# A minibinder against a HicA family toxin

The binder covers a patch of β-sheet on a bacterial HicA family toxin, part of a type II toxin-antitoxin system. The patch has a hydrophobic centre of valine, leucine and isoleucine, with a glutamate and two arginines to one side. The starting 63-residue minibinder lays its first helix across this surface.

Target sequence: MNKKHRRTLAAVFAEPVRSNIAWRDIESMLVAAGAIVEERAGSRVGVLLNGVVAIFHRPHPEKETDKGAVRSVRSFLIAANIVAINENGSIIISEER

Starting binder: SPEEEYRRNVEDDIAWMKRMLRKWARANGKSGTRTFKAFLATLPPGKKKIEYHAFELTLTIVQ

Co-folded model of the target and the binder:
């Protein structure tokens, strides 16, 4: 993952939950983390990462991701072991190397 | 109708999940049973239906 991907990851977990994150940046970050992304009908996007699947709706006509979708991305990244939440509430990125 | 569209999307999502998890399991020699809980967490409120929960029980053979 490059610096932009890491900034996007941090933005996803920022408090309070942001609603100004471009969905294309989230997709790019997911792909950089090793996700397979596939188009689904009705502007849905299927994502597979580390044996975890998720379905998201791409925002349309908006470019920015609503707060509910941001929370879903958080849950997905935690379930896929990309991110862990420590006892202090800080995030831990599990992607080494 | 909205109900019929929702049901078709549920069926499509289940079929897609089965296909993707089979691909992943073949490539990795692993089970993806934890996968369905993560999927449920991505649904908007009000889309977590009994059909999706019942589907969780059938994934064990594929995973």
């Amino acid at each position: 993952m490059n610096k932009k991907h890491r900034r996007t990851l941090a933005a996803v977990f920022a408090e309070p939950v942001r609603s100004n994150i471009a969905w294309r940046d989230i997709e790019s970050m997911l792909v950089a983390a090793g996700a397979i992304v596939e188009e689904r009908a009705g502007s849905r996007v299927g994502v597979l990462l580390n044996g975890v699947v998720a379905i998201f709706h791409r925002p349309h006509p908006e470019k920015e991701t609503d707060k509910g979708a941001v929370r879903s991305v958080r849950s997905f990244l935690i379930a896929a072991n990309i991110v862990a939440i420590n006892e202090n509430g800080s995030i831990i990125i599990s992607e080494e190397r | 109708s909205p109900e019929e569209e929702y049901r078709r999307n549920v069926e499509d999502d289940i079929a897609w999940m089965k296909r993707m998890l089979r691909k992943w399991a073949r490539a990795n020699g692993k089970s993806g049973t934890r996968t369905f809980k993560a999927f449920l967490a991505t649904l908007p409120p009000g889309k977590k239906k009994i059909e999706y929960h019942a589907f969780e029980l059938t994934l064990t053979i594929v995973q």

All structures and binding effects described here are computed, not measured. Each mutant is compared with the parent, meaning the best design so far. Target residues are always labelled as such, and all others belong to the binder.

## D13P and T35R

D13, in helix 1, forms a salt bridge with target R44 and rests against target I55, while T35, in strand 1, has no steady contact. With D13P and T35R in place, the binder is predicted to underperform the parent. No reliable pose emerges. Proline removes the charge and may distort the helix, though T35R could also contribute.

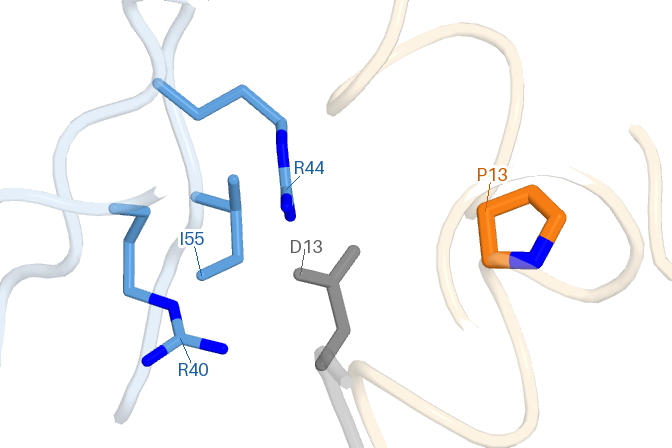
D13P laid onto the parent's pose near target R40, R44 and I55, with the old side chain gray, the new one orange and target residues blue. Here and below, any dashes link polar atoms that lie close in one sampled model; the description keeps to bonds found in a majority of the models.

## D13G and G32R

Glycine replaces the salt-bridging D13, and arginine replaces G32, a loop residue without a steady partner. Predicted binding deteriorates, and the binder's placement is uncertain. Both this mutant and D13P lack the carboxylate facing target R44, which suggests that it matters, although neither change is tested alone.

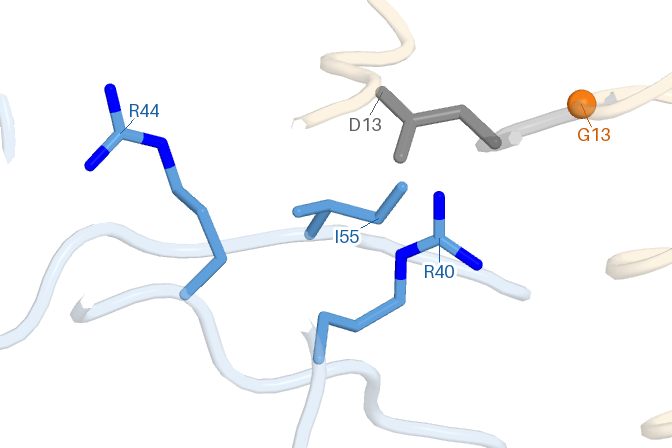
D13G beside target R40, R44 and I55.

## W16E and R34S

W16, in helix 1, hydrogen-bonds to target E38 and lies across target R40, G46, V47, V53 and I55. R34, in strand 1, makes no lasting contact. The mutant is dropped as a weaker predicted binder, with no dependable pose. Glutamate probably cannot cover the surface that the indole does, and it may repel target E38.

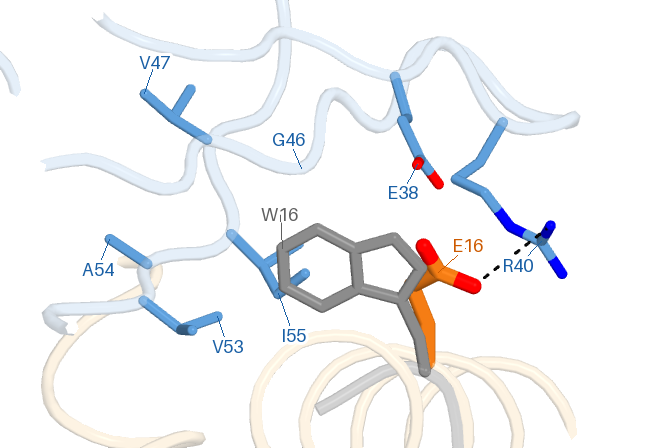
W16E among target E38, R40, G46, V53 and I55.

## L21Q and T35Q

Two glutamines replace L21, which sits against target V53 from helix 1, and the non-contacting T35. The computed outcome is a decline in binding. The new contacts cannot be assigned, but a polar amide is plausibly a poor substitute for leucine next to a valine.

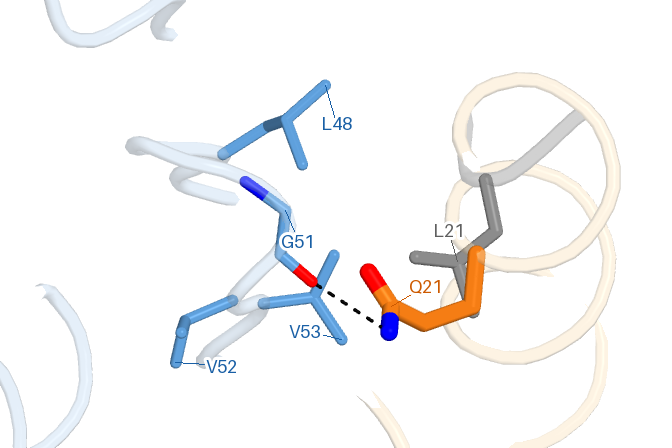
L21Q near target L48, G51, V52 and V53.

## M20D and K23Y

Both changes fall in helix 1, where M20 touches target E38 and L48, and K23 has no steady partner. This is predicted to be a worse binder than the parent. Its pose is unresolved. Aspartate would put a negative charge beside a glutamate and a leucine, a likely mismatch with both.

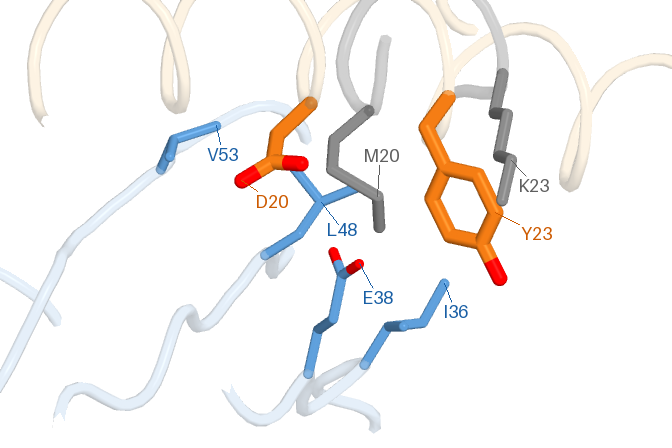
M20D and K23Y with target I36, E38, L48 and V53.

## N9Y and D12L

Early in helix 1, N9 leans on target R44, and D12 has a backbone hydrogen bond with target R40. With tyrosine and leucine in their places, the modelled binder falls short of the parent and finds no clear pose. Bulkier, more hydrophobic residues and the loss of an acid may suit these arginines poorly.

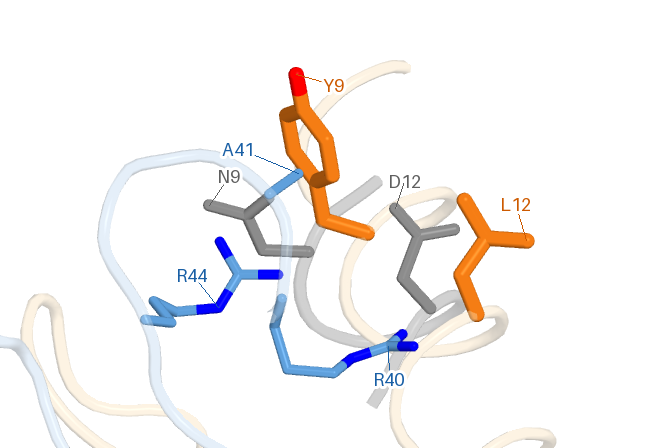
N9Y and D12L near target R40, A41 and R44.

## N9D

Aspartate alone replaces N9, the neighbour of target R44. Predicted binding holds about steady, and the parent stays. The pose shifts, with D9 keeping the contact and adding a salt bridge to target R44. An exposed ion pair may gain little more than it costs to displace the surrounding water.

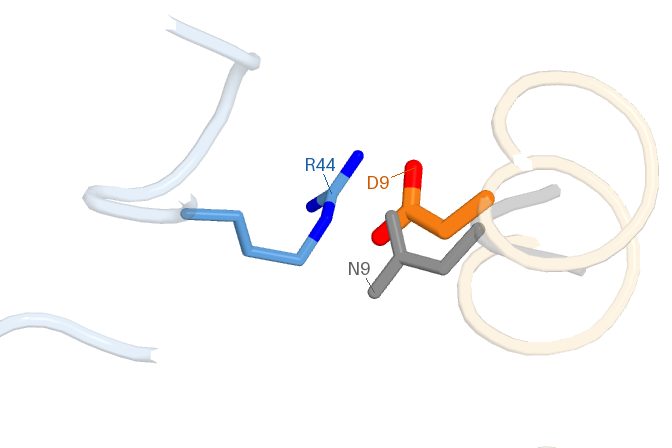
N9D beside target R44.

## N9F and M17Q

N9 contacts target R44, while M17, two helical turns along, contacts target V53. This mutant is set aside because it is expected to bind less well. It has no trustworthy pose. The changes put a nonpolar ring by a charge and an amide by a valine, and either could be responsible.

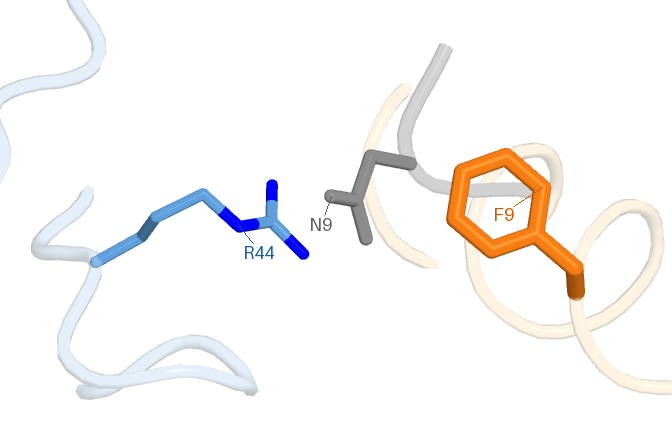
N9F laid onto the parent's pose beside target R44.

## A41S

A hydroxyl is added at A41, a strand 1 residue with no steady target contact. The predicted outcome is essentially no change, so alanine stays. In a shifted pose, S41 just grazes target S72, probably too lightly to matter.

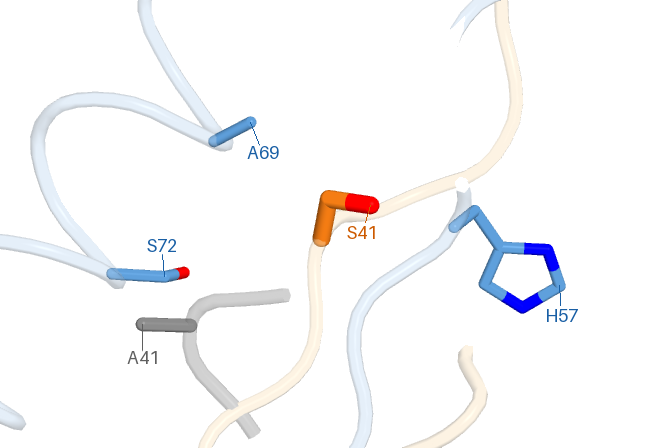
A41S near target H57, A69 and S72, with the parent laid onto the new pose.

## M17F

Phenylalanine replaces the methionine lying against target V53. The prediction is a worse binder, and no pose is well defined. Because this change stands alone, it suggests that hydrophobicity is not enough at position 17: a rigid ring may not fit where flexible methionine does.

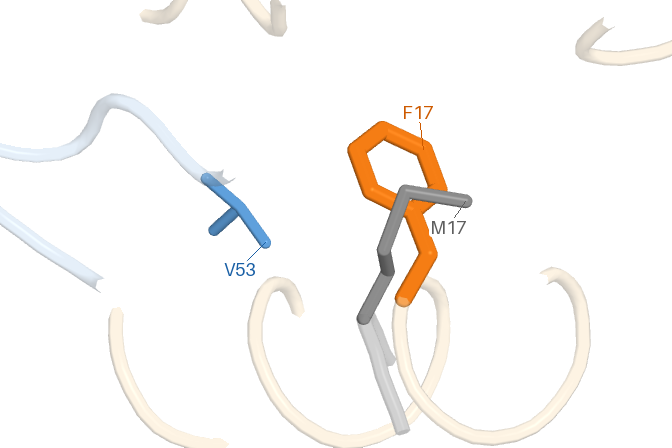
M17F beside target V53.

## M17Q and R19K

M17 touches target V53, and R19, also in helix 1, sits near the like charge of target R40. Carrying M17Q and R19K, the binder is computed to do worse than the parent, with its placement unsettled. Lysine keeps the positive charge, so suspicion falls on the polar glutamine, which now appears in two weaker mutants.

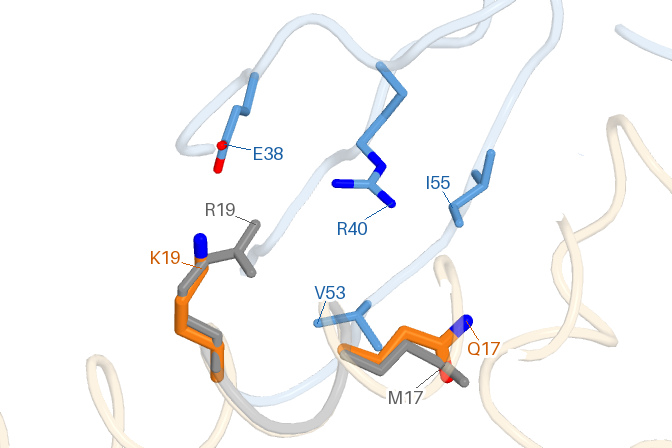
M17Q and R19K with target E38, R40, V53 and I55.

## N9E and F39W

N9 borders target R44, while F39, in strand 1, has no steady contact in this parent. Modelled binding weakens, leaving no reliable pose. Since an acid is tolerated in N9D, the larger ring at position 39 may be the cause, although glutamate's extra length could also matter.

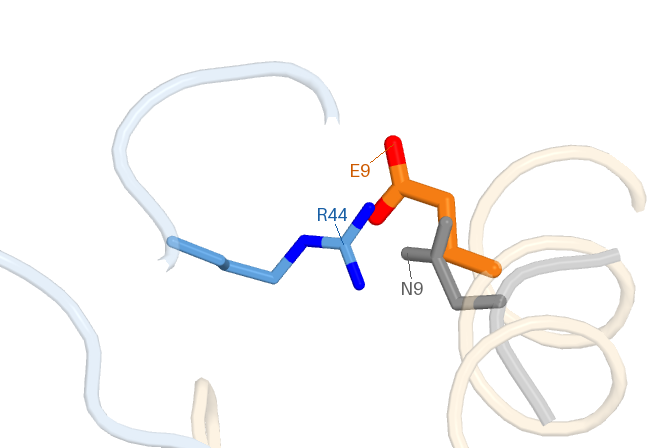
N9E beside target R44.

## W16Y and T35Y

Tyrosines replace W16, which spans the sheet and hydrogen-bonds to target E38, and the non-contacting T35. The mutant is discarded, as its predicted binding is poorer. Its contacts are uncertain. Even another aromatic ring may fail to reproduce tryptophan's breadth and hydrogen-bond geometry, though the effect of T35Y cannot be separated out.

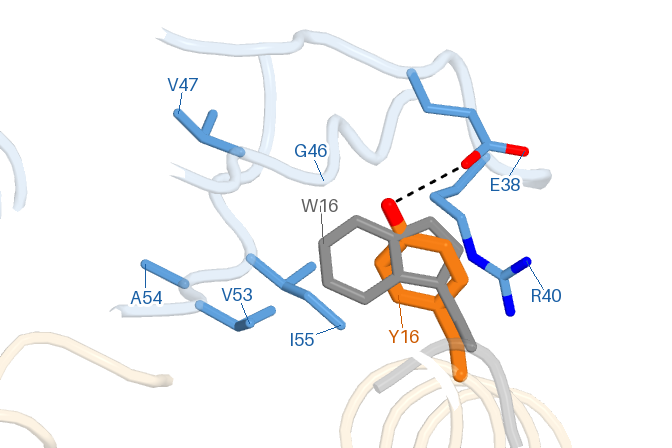
W16Y among target E38, R40, G46, V53 and I55.

## D12E and T42V

D12, with its backbone hydrogen bond to target R40, grows by one methylene. T42, in strand 1 and without a steady contact, trades its hydroxyl for a methyl. The computed outcome is a large improvement in binding, and this mutant becomes the parent.

E12 keeps the hydrogen bond, and V42 only brushes target H57. The larger differences lie elsewhere in a shifted pose: F39 now rests on target V52 and forms a backbone-to-backbone hydrogen bond with target V53, while D13 packs against target R44. Strand 1 thus pairs with the edge of the target's sheet. Glutamate favors helices more than aspartate does, and valine suits strands, so either change might support this arrangement.

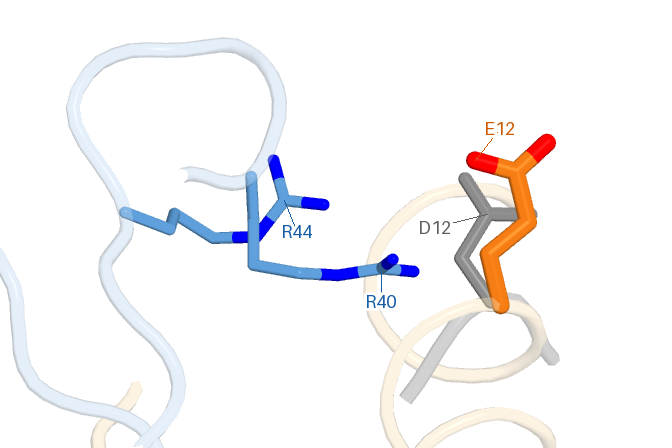
D12E near target R40 and R44.

## K30L and V42T

Leucine replaces K30, a loop residue with no steady contact, and V42, lightly touching target H57, reverts to threonine. This is predicted to be a far worse binder, with no dependable pose. The loss despite keeping E12 hints that V42 matters, perhaps by stabilizing the strand, but K30L prevents a firm conclusion.

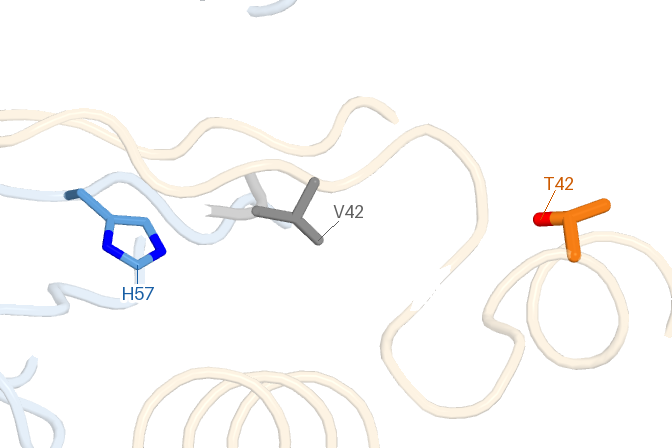
V42T laid onto the parent's pose beside target H57.

## D13S and W16Q

In this parent, D13 forms salt bridges with target R40 and R44 and touches target I55. W16 hydrogen-bonds to target E38 and covers target R40, G46, V47 and I55. With serine and glutamine there, the binder is predicted to fall far behind the parent. No clear pose remains, probably because the charge pairing and the broad aromatic contact disappear together.

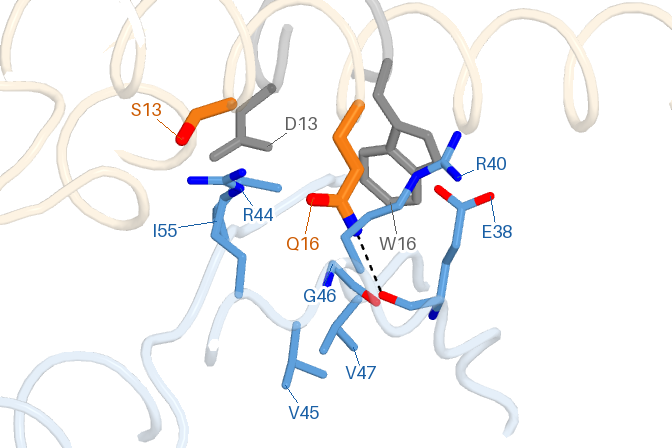
W16Q and D13S with target E38, R40, R44, G46 and I55.

## F36W

F36, in strand 1, makes only glancing contact with target G51. With tryptophan there, predicted binding deteriorates sharply. The pose shifts and W36 has no steady contact. F39 loses its packing against target V52 and A54, along with its backbone bond to target V53. The bigger ring seems to pull the strand out of its pairing.

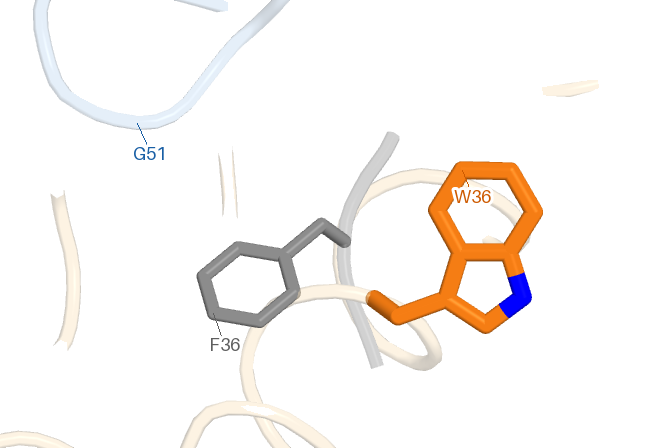
F36W beside target G51.

## M20P

Proline replaces M20, which lies against target L48 from within helix 1. The mutant is a keeper: it is predicted to bind better and becomes the parent.

P20 still touches target L48. R19 gains a salt bridge with target E38, and K37 gains a backbone-to-backbone hydrogen bond with target V53 and contact with target A79. Meanwhile, N9 and D13 stop packing against target R44, and E12 loses its bond to target R40. Proline usually disrupts helices, but here its compact ring or a slight bend may let helix and strand settle better on the target. Unlike the aspartate tried earlier, it keeps this position nonpolar.

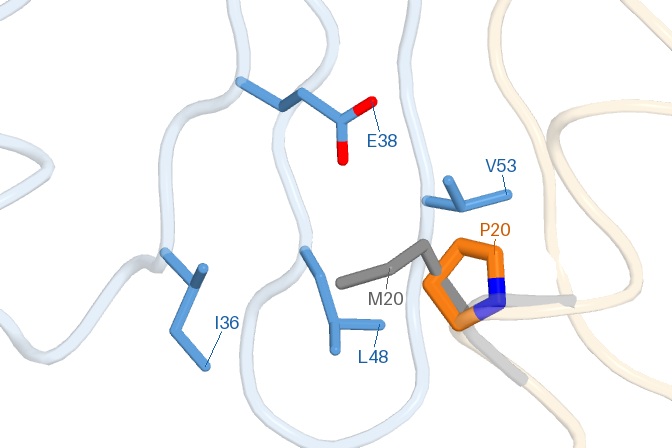
M20P with target I36, E38, L48 and V53.

## L21P and F36L

L21, which contacts target G51 and V53, becomes proline, and F36, just touching target G51, becomes leucine. The predicted outcome is a large decline in binding.

P21 meets target L48, and L36 takes over target G51 and V53. New contacts also join D13 to target R44, M17 to target A54 and K37 to target V52. However, R19 loses its salt bridge with target E38, W24 leaves target N50, and K37 leaves target A79. Consecutive prolines may deform the helix too much, though F36L could share the blame.

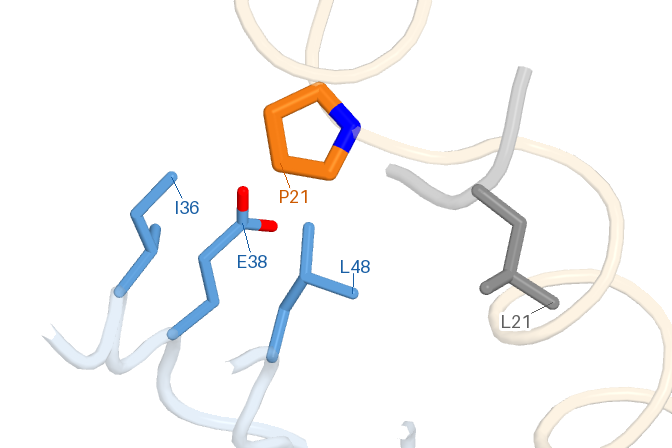
L21P near target I36, E38 and L48, with the parent laid onto the new pose.

## The resulting design: D12E, M20P and T42V

The best design carries these three changes. It is predicted to bind far better than the start, and its interface is modelled with confidence.

Final binder: SPEEEYRRNVEEDIAWMKRPLRKWARANGKSGTRTFKAFLAVLPPGKKKIEYHAFELTLTIVQ

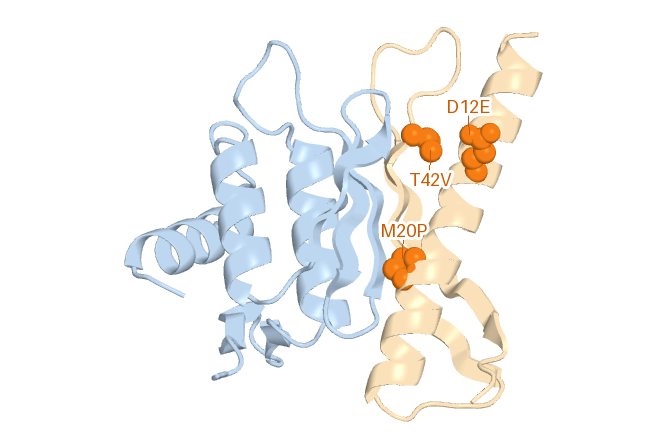
The final complex, with the target pale blue, the binder pale orange and the side chains changed by D12E, M20P and T42V as orange spheres.

## What this target wants

The predictions favor a helix across the face of the target's sheet and a strand paired along its edge. On the helix, they favor an acid at position 13 for target R40 and R44, and tryptophan at 16 to cover target G46 and I55 while bonding to target E38. R19 also pairs with that glutamate. M17, P20, L21 and W24 supply nonpolar contacts across target L48, N50, G51, V53 and I55.

On the strand, K37, F39 and A41 make backbone hydrogen bonds with target V53, I55 and H57. The F39 ring lies against target V52, A54, S75, F76 and A79. Beyond it, I50 touches target H57, and Y52 hydrogen-bonds to target D66 and A69. Phenylalanine at 36, and possibly valine at 42, seem to support the pairing despite little direct contact.

The predictions disfavor a phenyl ring at 17 and a larger ring at 36. With less certainty, because these changes come in pairs, they also disfavor replacing D13 or W16, placing polar residues at 17, 20 or 21, and adding a second proline at 21. An extra salt bridge from position 9 brings no predicted gain, whereas both improvements coincide with added backbone pairing to the target's edge strand.